Side-chain substitutions in a minibinder against a PilZ domain-containing protein

The surface covered by the binder consisted mostly of loops, with a few strand residues among them, on a PilZ domain-containing protein from Acidobacteriota. It presented prolines, valines and phenylalanines interspersed with charged side chains. The binder was a 65-residue minibinder that lay against this surface with two helices. Everything concluded here about binding, structures and outcomes alike, came from computation rather than measurement.

Target sequence: MNDSNSRATSEASQRPRSPRVPVEFDLQVEGKDIHGNAFNQSGKATKISRGGATIIVDVEMKLGSVVKLVPPFGSKLDAEVNGSWTDDLDGQRRIGVKLLNADGWFAD

Starting binder sequence: QSELQQLIDAYELAIEMGNYLIRNYPGSPAALKIAGKFFRAAIRLAEEAMRAAEEEAAEEEEQHQ

The two are predicted to dock like this:
Amino acid sequence: MNDSNSRATSEASQRPRSPRVPVEFDLQVEGKDIHGNAFNQSGKATKISRGGATIIVDVEMKLGSVVKLVPPFGSKLDAEVNGSWTDDLDGQRRIGVKLLNADGWFAD
Amino acid sequence: QSELQQLIDAYELAIEMGNYLIRNYPGSPAALKIAGKFFRAAIRLAEEAMRAAEEEAAEEEEQHQ
């Protein structure tokens, strides 16, 4: 399953265990950009799951980078960037992230 | 109305409520916490809907095999 089909990256043949549901809220994203410069910037969550999110944030980052998310309804959480792309429809840069510890993601 | 459709309707309502609370009550810590609970509920409902849909597809596939 994980390696019987080919690559280990987040591609079409991989199915996340948790669905991502569409949302519309801002959060702070803290981390280091692709040049190693620290940033703290407002991003917009467009999808969330039990252990992940898709976030519009205008910062180029390396896959595998760890960022800190500060949602309006939960605790500050560490997340790993596992996807980065620009959506053709709106031209905005997005990251996909996986929470390293999802405790506190939903208002606890 | 099917159980799958009922789960989808509930899922959409939970998302709408979560987004609504954050947009309209951003200065209320209580409302923001409730929005998080709606999003948690939405994810659970989506998981239930996916399992129901996958079960129906798997049963249909087995009947055609």

At the outset, the binder's first helix ran along target residues V21 to F25, while its second reached from target P72 and F73, past F106, to R50 and P19. Each step applied one or more substitutions to the parent, the best design so far, and was judged against it.

Step 1 made F39→W in the second helix, where the phenylalanine sat among target V23, F25, I48, F73 and F106. The substitution was predicted to be deleterious. Tryptophan kept most of these neighbours but lost target F106, and binder I22 and L32 both lost target F73. The larger ring probably fitted this hydrophobic pocket less well.

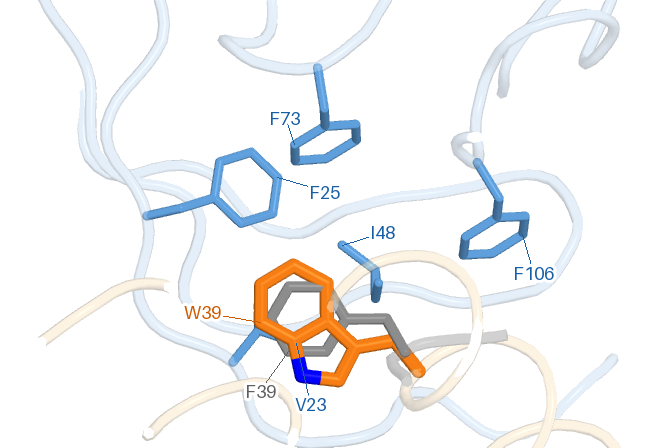
Binder F39→W, with the old side chain in gray, the new one in orange, and target V23, F25, I48, F73 and F106 in blue. In every panel, a dashed line is a polar contact in that particular model; only those that persist from model to model count as bonds in the text.

Step 2 combined I22→S in the first helix with R40→Y in the second. The isoleucine had rested against target F25 and F73, while the arginine touched target F106 and formed a salt bridge with D108. Predicted to be beneficial, the pair was carried forward. Serine stayed against target F25, gave up F73 and hydrogen-bonded to the backbone of E24, and tyrosine retained F106 without the salt bridge. The new hydrogen bond was a plausible source of the gain, though this step could not separate the two substitutions.

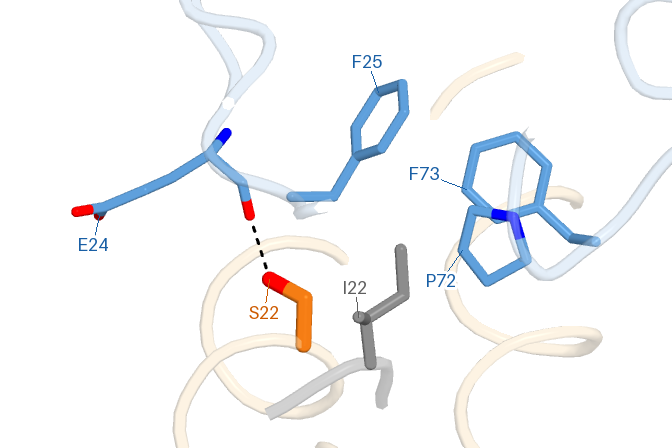
Binder I22→S beside target E24, F25, P72 and F73.

In step 3, S22→V replaced that hydrogen-bonding serine, and R44→E replaced a second-helix arginine lying near the like-charged target R50. The prediction was strongly deleterious. Valine touched target F25 but could not bond to the E24 backbone, and glutamate only grazed R50. Losing the hydroxyl may have outweighed any relief of charge repulsion.

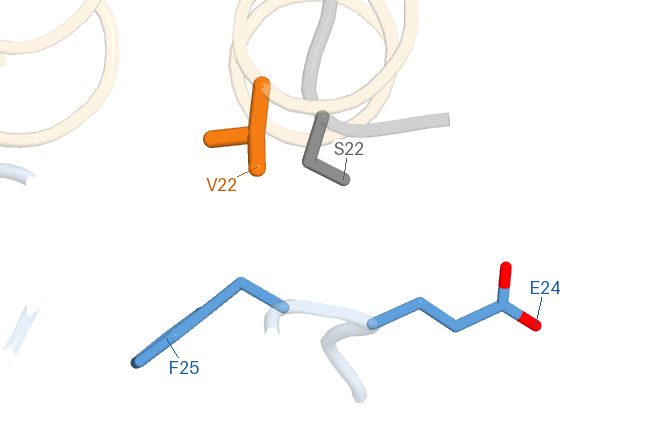
Binder S22→V with target E24 and F25.

Step 4, R23→G, removed a first-helix side chain that lay against target E24 and formed a salt bridge with it. This was predicted to be deleterious. Glycine made no lasting contact with the target, and both the missing charge pair and glycine's low helix propensity could have contributed.

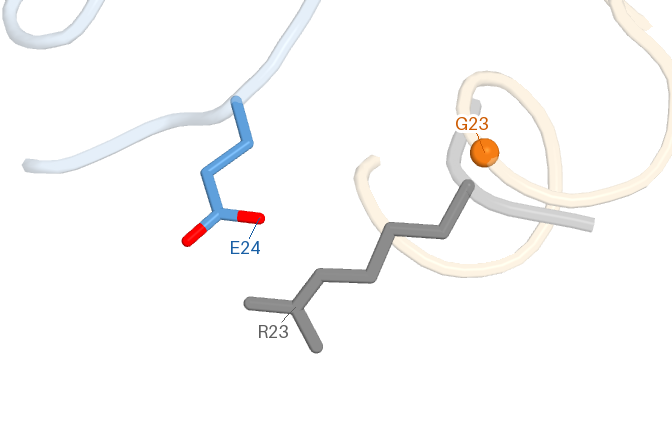
Binder R23→G next to target E24.

Step 5 introduced R44→Q alone, at the arginine close to target R50. The predicted effect was neutral, and the parent was retained. Glutamine made marginal contact with target R50, and binder M50 picked up target R17. The proximity of the two positive charges apparently cost little.

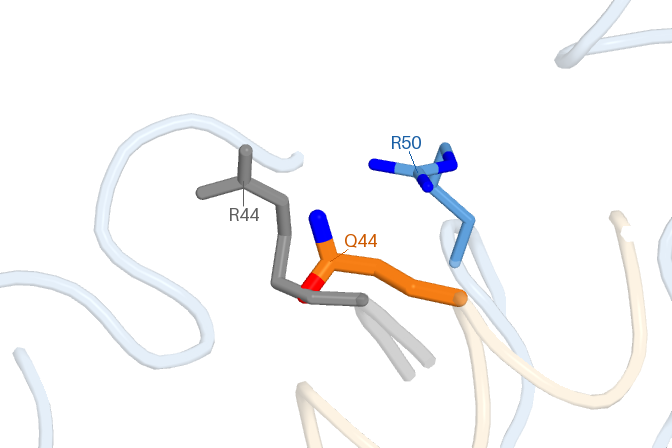
Binder R44→Q near target R50.

Step 6 paired Q6→E, at a first-helix position without persistent target contact, with S22→L, at the serine that engaged target E24 and F25. Together they were predicted to be strongly deleterious. The glutamate remained out of contact, while leucine reached target F25, P72 and F73. The backbone hydrogen bond disappeared, however, as did the salt bridge from binder R23 and the contact of binder N19 with target V23. Added hydrophobic contact seemed a poor exchange for these interactions.

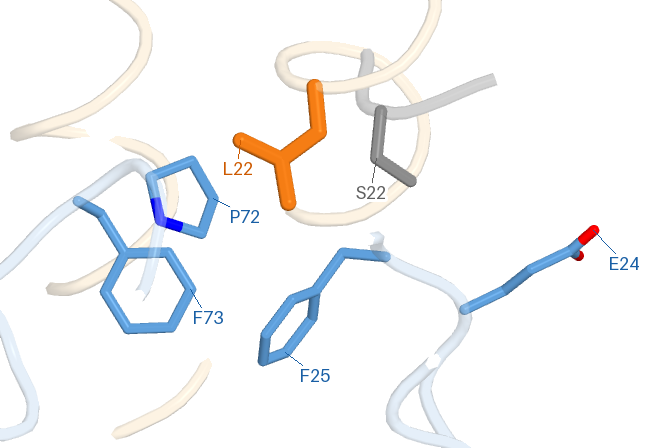
Binder S22→L among target E24, F25, P72 and F73.

Step 7 made E47→W in the second helix, where glutamate touched target P19 and formed a salt bridge with target R50. The substitution was predicted to be severely deleterious. The binder could no longer be placed reliably on the target, so no new contacts could be assigned. Replacing the charge pair with a bulky ring presumably removed an anchor.

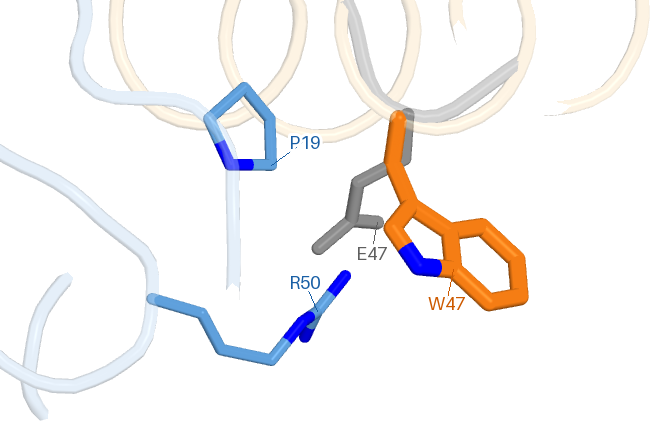
Binder E47→W, overlaid on the parent's pose, with target P19 and R50.

Step 8, E47→R, reversed the charge of the same glutamate beside target P19 and R50. A strongly deleterious effect was predicted here too. The binder adopted a different pose, in which the arginine paired with target D108. Repulsion from target R50 probably disfavoured the original arrangement.

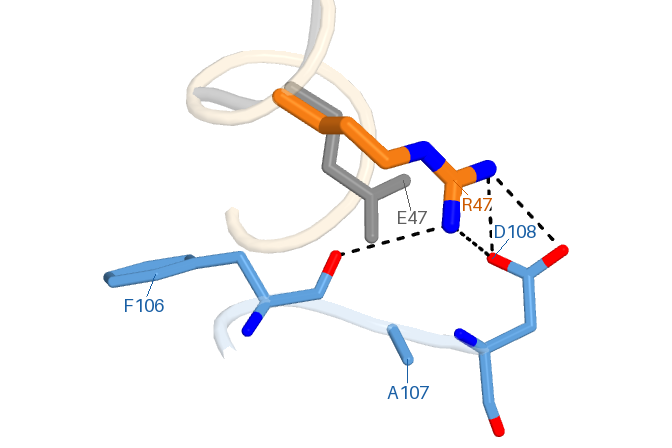
Binder E47→R with target F106, A107 and D108, the parent overlaid on the variant's pose.

In step 9, L32→M altered a second-helix residue that leaned on target P72. It was predicted to be beneficial, and methionine joined S22 and Y40 in the parent. The new side chain touched the same proline, so the contacts did not explain the gain, although an unbranched, flexible chain may have settled more easily against the loop.

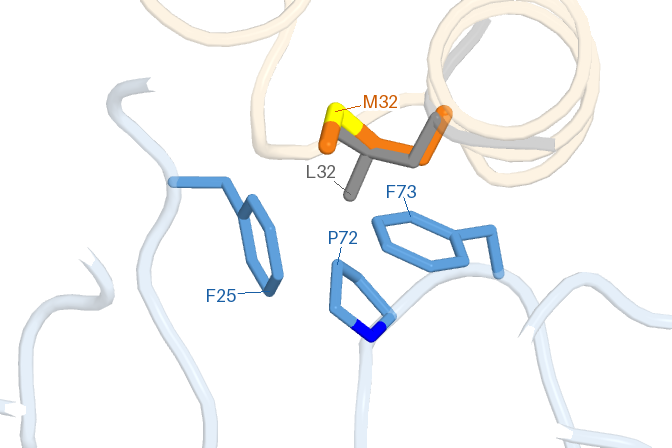
Binder L32→M with target F25, P72 and F73, the earlier binder overlaid on the variant's pose.

Step 10 applied S22→V alone, at the serine that touched target F25 and bonded to the E24 backbone. It was predicted to be strongly deleterious. Valine kept target F25 but lacked the hydrogen bond, and binder R23 no longer lay closely against target E24. With the substitution isolated, the hydroxyl looked important, though valine's branching, which suits helices poorly, may also have mattered.

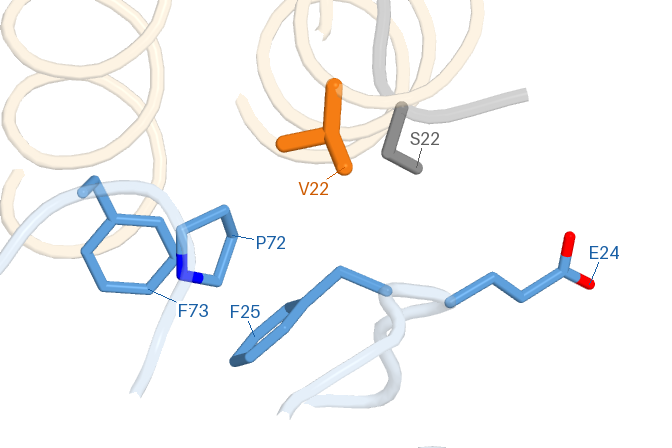
Binder S22→V beside target E24, F25, P72 and F73.

Step 11 combined S22→V with M32→L, exchanging the serine at target E24 and F25 and the methionine at target P72. The combination was predicted to be deleterious. Valine again touched only target F25, while leucine contacted P72 and F73, and binder F39 gained target F106. These additions might explain why the penalty was milder than for valine alone, which suggested that methionine's advantage depended on its surroundings.

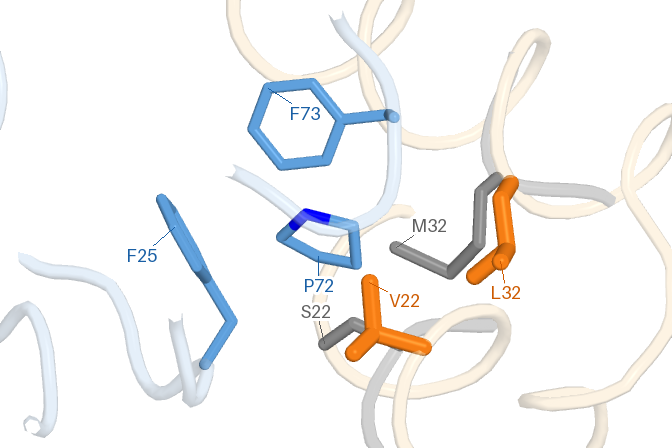
Binder S22→V and M32→L with target F25, P72 and F73, the parent overlaid on the variant's pose.

Step 12, Y40→F, removed the hydroxyl from a tyrosine that, in the current parent, lay against target F106 and hydrogen-bonded to target R50. The change was predicted to be neutral and was not adopted. Phenylalanine preserved the contact with target F106, implying that the hydrogen bond added little.

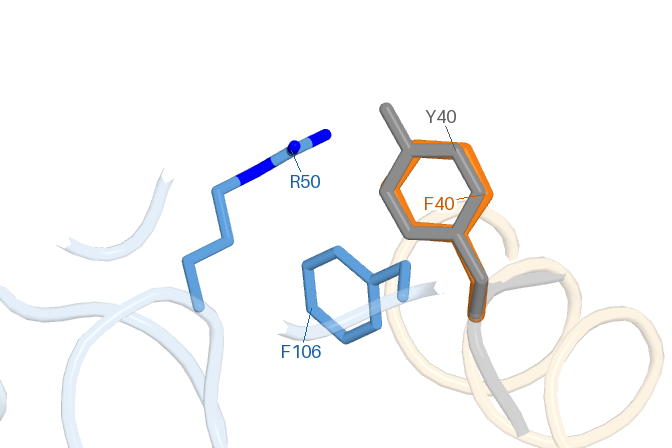
Binder Y40→F with target R50 and F106.

Step 13 made Y40→R, restoring the starting residue in place of the tyrosine at target F106 and R50. Again the prediction was neutral, and tyrosine stayed. Arginine touched target F106 and recovered the salt bridge with D108. All three residues tried here could cover target F106, and their near equivalence pointed to I22→S as the likely source of the gain in step 2.

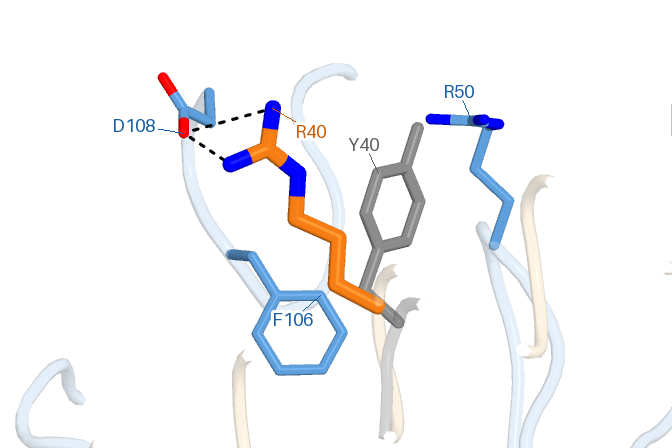
Binder Y40→R with target R50, F106 and D108.

Step 14 joined I15→M in the first helix with I43→K in the second. Binder I15 had touched target V21 and P22, and binder I43 had nestled among target V21, I48, S49 and F106. The pair was predicted to be deleterious. The pose shifted, bringing methionine to target F25 and lysine to F73, F106 and the backbone of G104. A charge was probably hard to accommodate in the largely nonpolar site of binder I43, but neither substitution was tested alone.

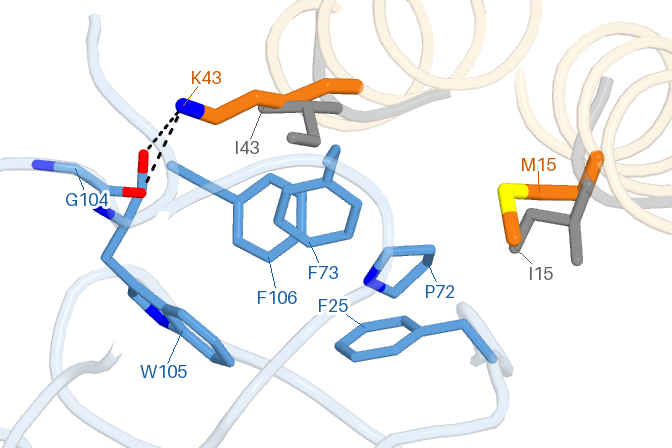
Binder I43→K and I15→M with target F25, P72, F73, G104, W105 and F106, the parent overlaid on the variant's pose.

Step 15 combined I15→V, at the isoleucine on target V21 and P22, with M50→D, at a second-helix methionine on target P19. The net effect was predicted to be neutral, leaving the parent unchanged. Valine only brushed the isoleucine's partners, aspartate formed a salt bridge with target R15, and binder F39 gained target F106. Either losses and gains cancelled, or neither substitution mattered much.

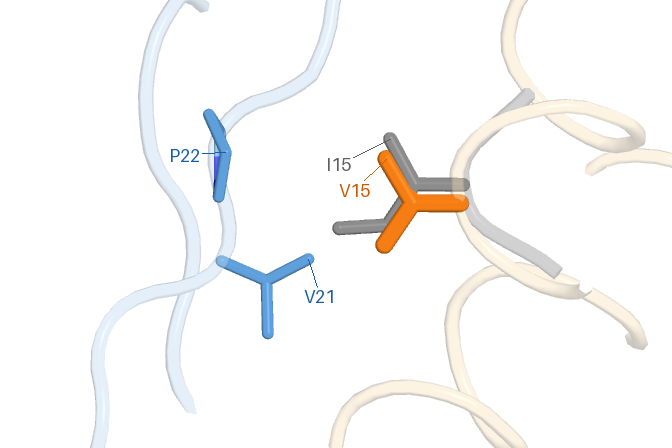
Binder I15→V beside target V21 and P22.

In step 16, E47→D shortened the acidic side chain that lay against target P19 and R50. This was predicted to be deleterious. Aspartate kept the proline contact and the salt bridge but no longer rested along target R50. Since the penalty was smaller than with tryptophan or arginine, the position appeared to need a negative charge first and glutamate's reach second.

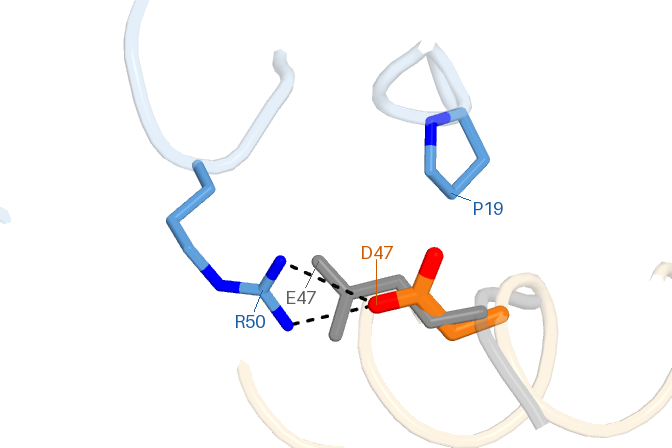
Binder E47→D with target P19 and R50.

Step 17 made G36→K in the second helix, where glycine had only glancing contact with target F73 and F106. The substitution was predicted to be beneficial and entered the parent. Lysine lay against both rings and hydrogen-bonded to the backbone of target G104 and W105. Nearby, binder K33 gained target F73, binder Y40 gained target A107, and binder F39 exchanged target F73 for F106. Lysine's hydrocarbon stem probably filled a gap while its amino group reached the loop's carbonyls, and replacing glycine may also have steadied the helix.

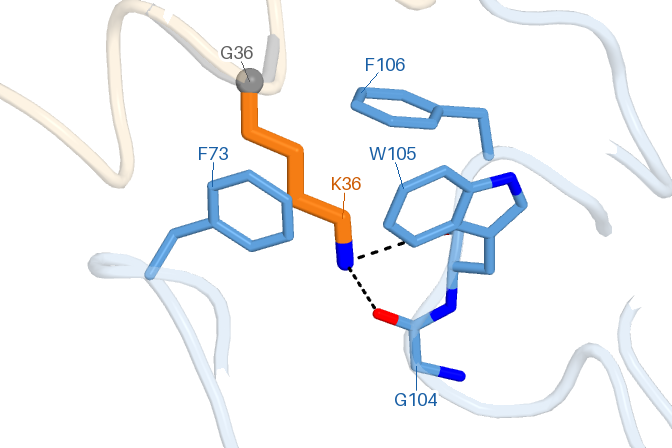
Binder G36→K with target F73, G104, W105 and F106, the earlier binder overlaid on the variant's pose.

Step 18 paired Y11→F, at a first-helix tyrosine on target V21, with I43→L, at the isoleucine among target V21, I48, S49 and F106. The predicted result was deleterious. Both new residues kept the same partners, so the contacts offered no explanation, and the loss could not be assigned to either substitution.

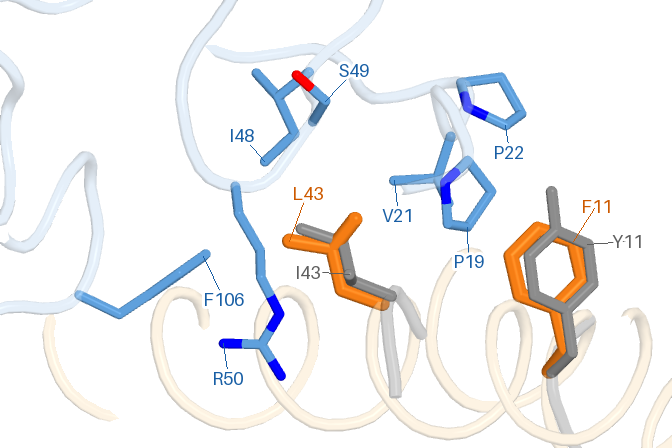
Binder I43→L and Y11→F with target P19, V21, P22, I48, S49, R50 and F106.

The best design was therefore the product of step 17, carrying I22→S, L32→M, G36→K and R40→Y. It was predicted to be far better than the starting design, and its interface was modelled with confidence.

Final binder sequence: QSELQQLIDAYELAIEMGNYLSRNYPGSPAAMKIAKKFFYAAIRLAEEAMRAAEEEAAEEEEQHQ

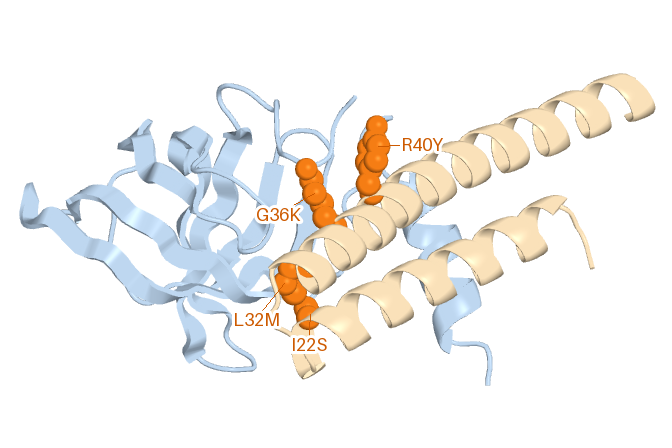
The whole final complex, with the target in pale blue, the binder in pale orange and the side chains that differ from the start as orange spheres.

Overall, the predictions favoured a hydrophobic centre flanked by well-placed polar anchors. Binder F39 and I43 covered the patch formed by target V21, V23, F25, I48 and F106, with binder Y11 and I15 alongside. On the first helix, the preferred residues were a small hydrogen-bonding serine at 22 and an arginine at 23, which engaged the backbone and side chain of target E24, respectively. On the second, they were methionine at 32 against target P72, lysine at 36 reaching the backbone of target G104 and W105, and glutamate at 47 paired with target R50. Binder position 40 accepted tyrosine, phenylalanine or arginine, and position 44 accepted glutamine. The predictions disfavoured tryptophan at binder position 39, branched hydrophobic residues at 22, glycine at 23, and a shorter, aromatic or positive side chain at 47. Less certainly, because the evidence came only from paired substitutions, they also argued against replacing binder I43.